The target is a glutaredoxin from Gammaproteobacteria: MQADQDKIDIMTKNLSLYNFANCPFCIKVRRFMHESNINIDILDAANDDAHKSDLMNYGGKYQAPCLRITEPNGEDEWLYESDDIISYLRKLTAGN

The starting design is an antibody Fv, with VH and VL each numbered sequentially: VH: EVQLVESGGGLVKPGGSLRLSCAASGFTFSKSYMHWVRQAPGKGLEWVSSIMPINGKTYYADSVKGRFTISRDNSGNSLFLQMNSLRVEDTAVYYCARRGSGISPLIDSTNIFNWGQGTLVTVSS VL: QSVLTQTPSASGTPGQRVTISCSGSRSILRLFDVYWFQQFPGAAPQLLIYRNDERASGVPARFSGSKSDTSASLAISGLRSEDEAHYYCAAIDGSLAGFVFGGGTKVTVL

Folding the sequences together gives this model.
């Protein structure tokens, strides 16, 4: 249980979710994360100008949900669409 | 090391066409925002066109819409600008420019924003 | 461009502080990062400042950037003869997905 959680936390430490609290697509992703014990930062992109700005400057569109995946070299991948995000998270954590 | 090398510039008559290329290396090309920026002799920098990473969505300055087409070949690490119906006012040095996708400045500026050395396009009778 | 407006020139003697301003609309400057580029005659531009106030690698600490909702500034403290160049502010506009450049500022060292 704790060892499995530690593995999930390590595999997901480079992830952040840009989120609108009441968006059905965001709720779908957060539900999957809860069911999968994925504990990553949930960033309020609706009410926090800093997170809105991140999506505009780097993500390429103001839309949520968006998963930010930080690479070792400091580049970020910006993954949109709730089903694509869930597929990525499922694949990432499947080996546990 | 990030490198951007433009080619394809030259002398062309008004109404003519040219195709610019930019060979890229030293970064993940498919994840980068790519741009063409030009500078007329003795003038400032003018944004021309951009292409988004992944989905390839394109954007153009009003002055070139309908005449210029930006494209990218992610497998060949190359950016292109097809310039049709060229006008004397299109005379400029054309720069290939790259913007990285990262918020965090973890290492150095080579992952933030990069310029090529430019290629000269002269549109003259 | 009407989007970003720079002072066209600035000058100082060695050791002085020079400030370059870049003004724009709140719709651009509030949410979009400002970049500063340095360009020497006959050369390509080089990144100086990104994300409003972050220095690029190798840029001396005497260069600093700042931004408000309607203005950005580049300051050069301790001006040196090698700082004589053109300086451009630029910002991203999500509606354009490209850069909007200021008209440039020629810095002259007297």

All structures and binding effects here are computed, and would need experiments to confirm them.

## Round 1: VH S101R

Does VH S101R gain or lose affinity compared with the starting design? It is predicted to gain. In CDR-H3, serine hydrogen-bonds to target E75 and the backbone of D76. Arginine trades these for bonds to the target backbone at Y58 and G59, and rests against W78 while keeping its main-chain bond there. Its longer reach probably helps, and this variant becomes the working design.

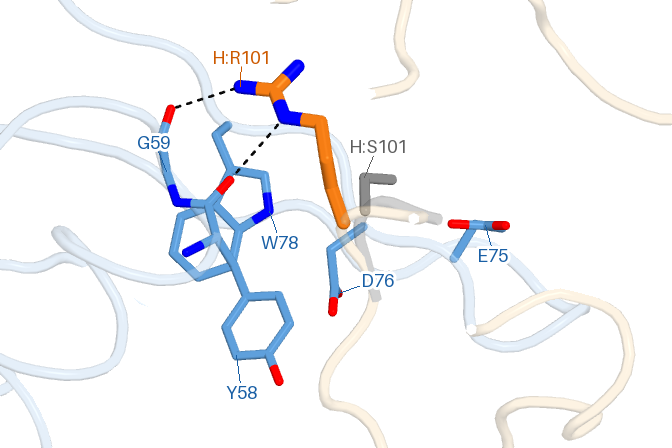
VH S101R, with the old side chain in gray, the new one in orange, and target Y58, G59, E75, D76 and W78 in blue. In every panel, a dashed line is a polar contact in that particular model; the discussion ignores those that don't recur across predictions.

## Round 2: VH G100S

What happens to binding if we add VH G100S next door? Predicted binding increases. Glycine only grazes target Y58, whereas serine offers a hydroxyl that hydrogen-bonds to target E75, an acid that lost a partner in the previous round. The edit joins the working design.

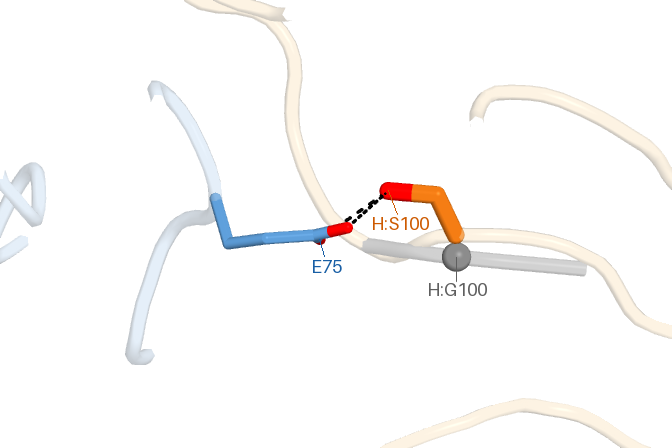
VH G100S beside target E75.

## Round 3: VH R99P

How does VH R99P affect complex formation? It is predicted to be strongly disfavoured. This CDR-H3 arginine hydrogen-bonds to the backbone of target N57. Proline cannot donate such a bond and may distort the loop, although the variant has no reliable bound structure to inspect. Arginine stays.

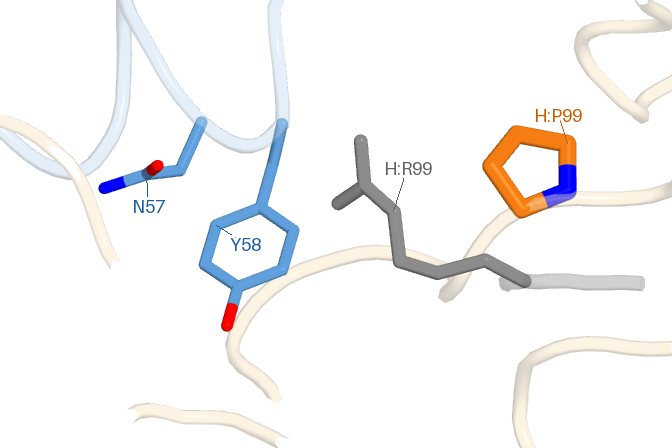
VH R99P with target N57 and Y58.

## Round 4: VL D33I

What does VL D33I do to affinity? It lowers it in the model. In CDR-L1, isoleucine preserves the main-chain bond to target N57 and the packing against N57 and Y58, but cannot accept aspartate's hydrogen bond from Y58. VH R101 also loses its bond to that tyrosine's backbone. The site seems to prefer a polar partner, and aspartate stays.

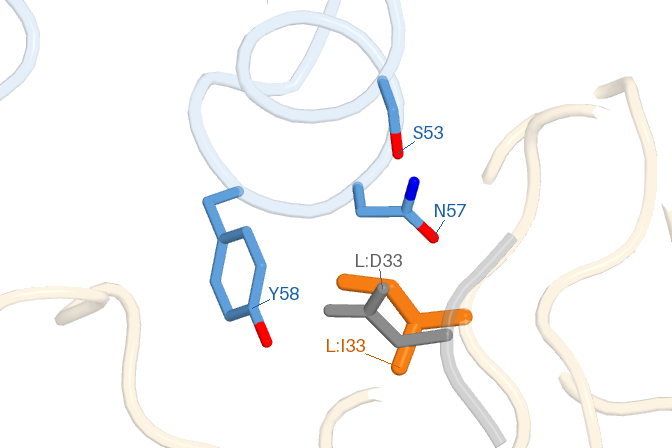
VL D33I with target S53, N57 and Y58.

## Round 5: VH R101G

Would we regret ordering VH R101G? Probably, as predicted binding gets much worse. Glycine removes the side chain that reaches target Y58 and G59 and lies against W78, and no convincing complex emerges. Added flexibility in CDR-H3 may compound the loss. The edit is dropped.

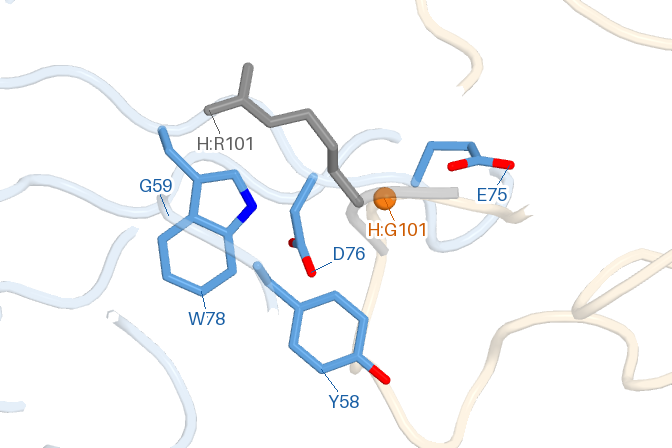
VH R101G with target Y58, G59, E75, D76 and W78.

## Round 6: VL Y35R

How does VL Y35R alter recognition of the target? Modelled recognition worsens sharply. The CDR-L1 tyrosine hardly meets target Y58, while arginine hydrogen-bonds to it. However, VH R101 loses its bonds to target Y58 and G59, and VL D33 no longer nestles against Y58. The new bond appears to come at its neighbours' expense, so tyrosine stays.

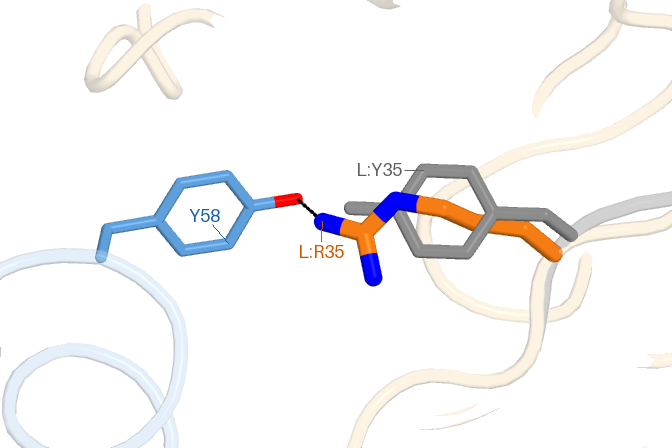
VL Y35R beside target Y58.

## Round 7: VL I92K

Does VL I92K gain or lose affinity against the working design? Neither, as predicted affinity is about the same. The CDR-L3 isoleucine skims target N57, and lysine finds a hydrogen bond to the backbone of target M56. The cost of pinning down a flexible, well-hydrated side chain may cancel that gain. The edit is not carried forward.

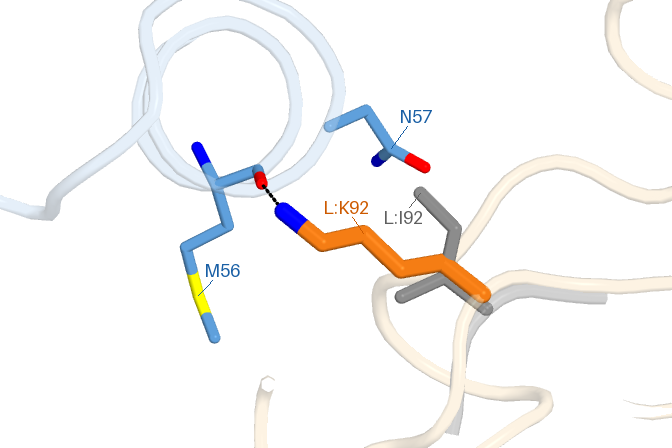
VL I92K with target M56 and N57.

## Round 8: VH R101P

If we introduce VH R101P, what happens to binding? It is expected to decrease greatly. The main-chain bond to target W78 survives, but arginine's packing there and its bonds to target Y58 and G59 disappear. VH S100 also lets go of target E75, suggesting that proline reshapes the loop. A new contact between VH I54 and target Y80 is not enough, and the edit is dropped.

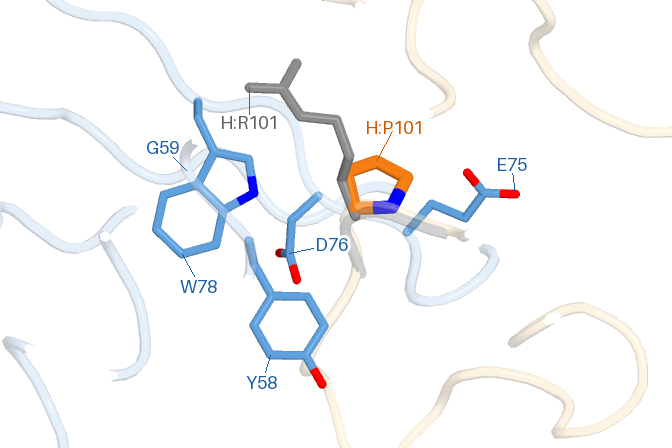
VH R101P with target Y58, G59, E75, D76 and W78.

## Round 9: VH Y33N, S100R, G102Y and L106S

What do VH Y33N, S100R, G102Y and L106S together mean for complex formation? It is predicted to be heavily disfavoured. In the working design, VH Y33 in CDR-H1 bonds to the target backbone at Y58 and G60, and VH S100 bonds to target E75. VH G102 and L106 sit lightly near target G74. Bulkier residues might crowd CDR-H3, but the variant cannot be placed reliably and no single edit can be blamed. None is kept.

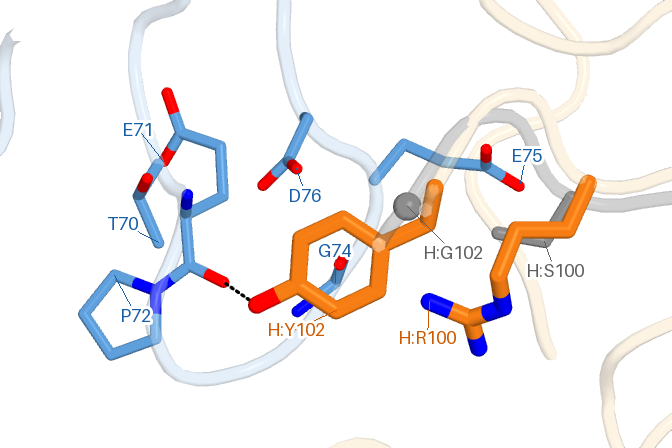
VH G102Y and S100R with target T70, E71, P72, G74, E75 and D76.

## Round 10: VH S100H

What does VH S100H do to affinity? It lowers computed affinity substantially. Serine's bond to target E75 gives way to glancing contact with E75 and Y58. Target Y58 also loses its packing with VH Y33 and its bond from VH R101. A ring is probably too large here, and serine stays.

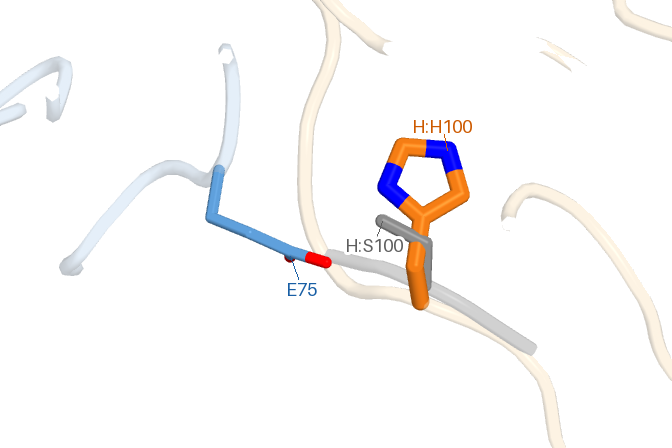
VH S100H beside target E75.

## Round 11: VH G102H

Is VH G102H an order we would regret? Very likely, since modelled binding is far worse. Glycine makes only faint contact, while histidine presses against target E75 and D76 and bonds to the D76 backbone. Yet E75 loses its salt bridge with VH R98 and its bond with VH S100, and VH Y33 stops packing against target Y58. Glycine seems to leave room for these interactions, and it stays.

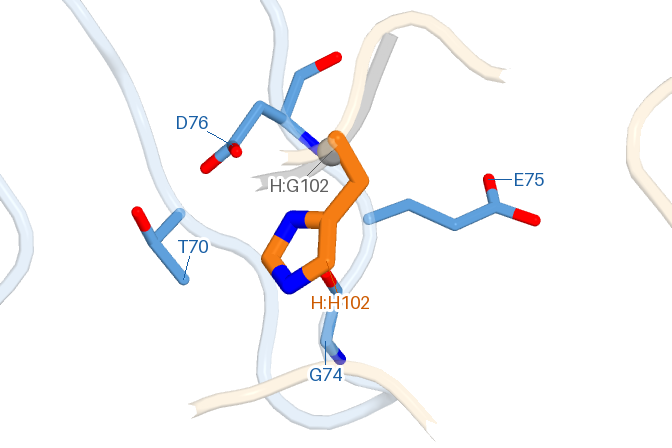
VH G102H with target T70, G74, E75 and D76.

## Round 12: VH I103K

How does VH I103K change recognition? It is predicted to worsen. This CDR-H3 isoleucine sits among target D54, Y58, R68 and W78. Lysine forms a salt bridge with D54, but loses W78 and brings its positive charge close to R68. Meanwhile, VL R51 loses its own bridge to D54, and packing around Y58 thins. An uncharged side chain seems better suited, so isoleucine stays.

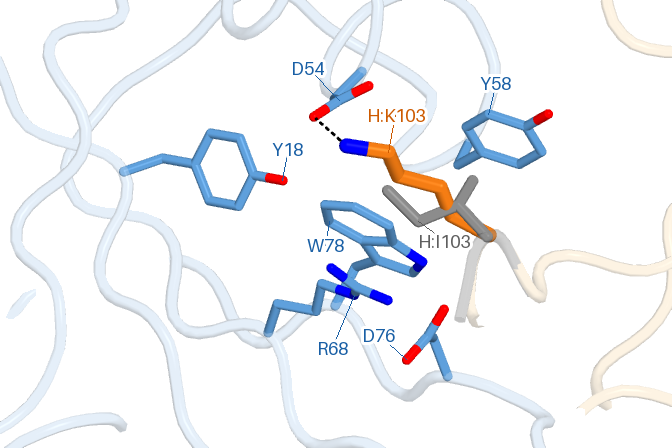
VH I103K with target Y18, D54, Y58, R68, D76 and W78.

## Round 13: VH S100Y, I103V and L106V with VL R51W

Does combining VH S100Y, I103V and L106V with VL R51W gain or lose affinity? The prediction is a large loss, with no dependable bound arrangement. The edits replace the serine that bonds to target E75, shorten the isoleucine against W78 and the leucine near G74, and remove the CDR-L2 charge that pairs with target D54. Tyrosine at VH 100 recalls the earlier histidine, but its share cannot be separated. All are dropped.

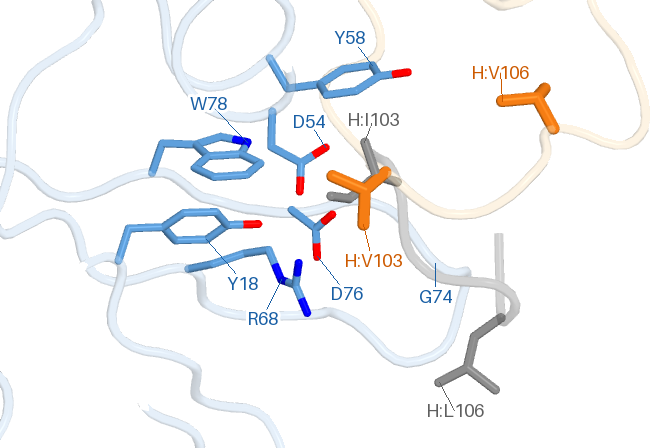
VH I103V and L106V with target residues including D54, Y58, R68, G74 and W78.

## Round 14: VH R99G

What happens to binding with VH R99G? Predicted binding falls steeply, and the model finds no trustworthy complex. Glycine has no side chain to reach the backbone of target N57. Since flexible glycine and rigid proline both fare badly, the arginine side chain itself probably matters. It stays.

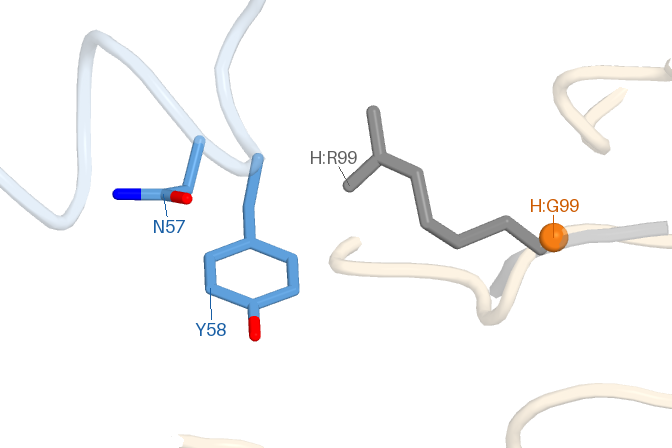
VH R99G, laid onto the earlier design's pose, with target N57 and Y58.

## Round 15: VH I103W

What should VH I103W do to complex formation? It is predicted to disfavour it. Tryptophan still touches target D54, Y58, R68 and W78, but its main-chain bond moves from D76 to R68. Target E75 exchanges VH R98 and S100 for VH T28, VH R101 gains a salt bridge to target E77, and VH Y33 loses its packing against Y58. The large ring appears to force a less favourable arrangement, so isoleucine stays.

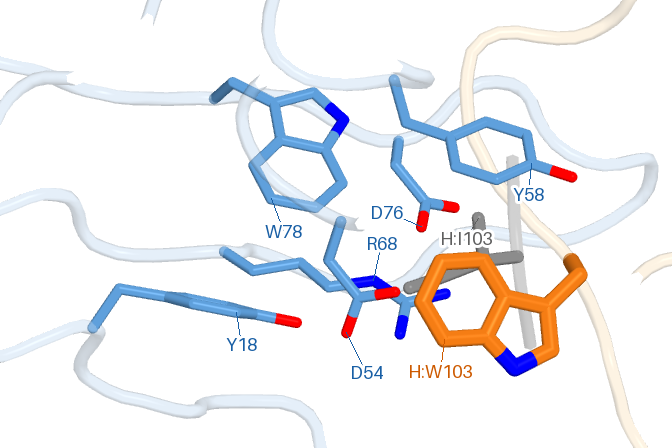
VH I103W with target Y18, D54, Y58, R68, D76 and W78.

## Round 16: VH Y33F, R98N, I103Q and S104N

What do VH Y33F, R98N, I103Q and S104N do to affinity? Together they lower predicted affinity severely. They remove the hydroxyl that bonds to target Y58 and G60 and the charge that pairs with E75. They also make the side chain beside target W78 polar and enlarge the one against G74. Without a credible complex, these possible causes cannot be untangled. The working design is unchanged.

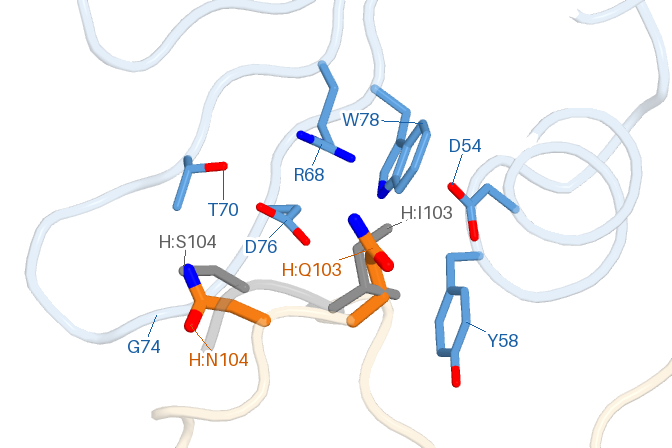
VH I103Q and S104N with target residues including Y58, R68, G74, D76 and W78.

## Round 17: VL D33F

Would VL D33F be a regrettable order? Probably, because computed binding gets worse. Phenylalanine keeps the contacts with target N57, lies against Y58 and extends to S53, but gives up the hydrogen bond to Y58. As with isoleucine, nonpolar surface apparently cannot replace that bond. Aspartate stays.

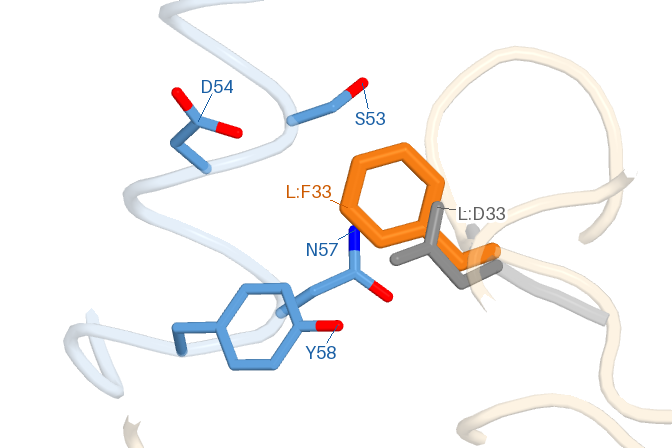
VL D33F with target S53, D54, N57 and Y58.

## Round 18: VH T58A, R101S and S104T with VL F32L

How do VH T58A, R101S and S104T with VL F32L alter recognition? It is predicted to improve, and all four enter the working design. The restored VH S101 bonds to the backbone of target D76 in place of Y58 and G59, keeping its main-chain link to W78. VH T104 loosens serine's contacts with target G74 and D76. VL L32 rests on target M56 as phenylalanine does, and VH 58 in CDR-H2 has no lasting contact either way.

Elsewhere, VH Y33 gains a bond to the backbone of target G59, VH K31 settles against target E71, and VH L106 replaces VH I107 against target G74. VL D33 loses its packing against target Y58, and VL R51 its bridge to D54. These mixed changes do not clearly explain the gain, and no edit can take the credit alone.

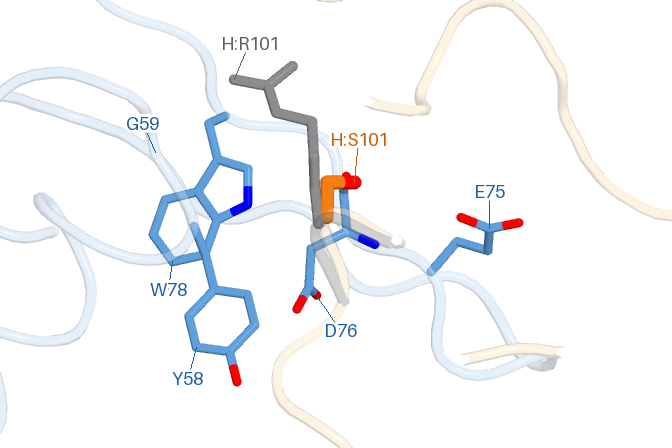
VH R101S with target Y58, G59, E75, D76 and W78.

## What this target wants

The round 18 design is the best overall. It differs from the start by VH T58A, G100S and S104T and VL F32L, and is predicted to bind far better, with moderate confidence in the modelled interface.

Its sequence is: VH: EVQLVESGGGLVKPGGSLRLSCAASGFTFSKSYMHWVRQAPGKGLEWVSSIMPINGKAYYADSVKGRFTISRDNSGNSLFLQMNSLRVEDTAVYYCARRSSGITPLIDSTNIFNWGQGTLVTVSS VL: QSVLTQTPSASGTPGQRVTISCSGSRSILRLLDVYWFQQFPGAAPQLLIYRNDERASGVPARFSGSKSDTSASLAISGLRSEDEAHYYCAAIDGSLAGFVFGGGTKVTVL

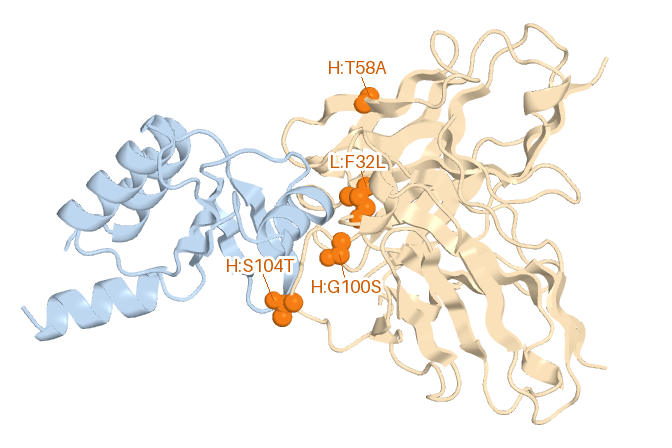
The final complex, with the target in pale blue, the binder in pale orange, and side chains that differ from the start as orange spheres.

The predictions favour a CDR-H3 that spans target N57 and Y58 and the strand around E75 to W78. That means arginine at VH 99 for the N57 backbone, a small hydrogen-bonding serine at VH 100 for E75, glycine at VH 102, and a medium-sized hydrophobic residue at VH 103. VH 101 works with serine or arginine, depending on the accompanying edits, and fares poorly with glycine or proline.

Around that loop, the predictions favour aspartate at VL 33 to hydrogen-bond with target Y58. The best model also retains VH K31 and R98 opposite the target's glutamates, VH Y33 along the target backbone from Y58 to G60, and VL leucines 31, 32 and 96 around target M56, though none of these is tested alone.

They argue against rings at VH 100 or 102, lysine or tryptophan at VH 103, hydrophobic replacements at VL 33, and arginine at VL 35. On this surface, a new contact is seldom predicted to pay when it displaces existing bonds to target Y58 or E75, with the exchanges involving serine and arginine at VH 101 as the exceptions.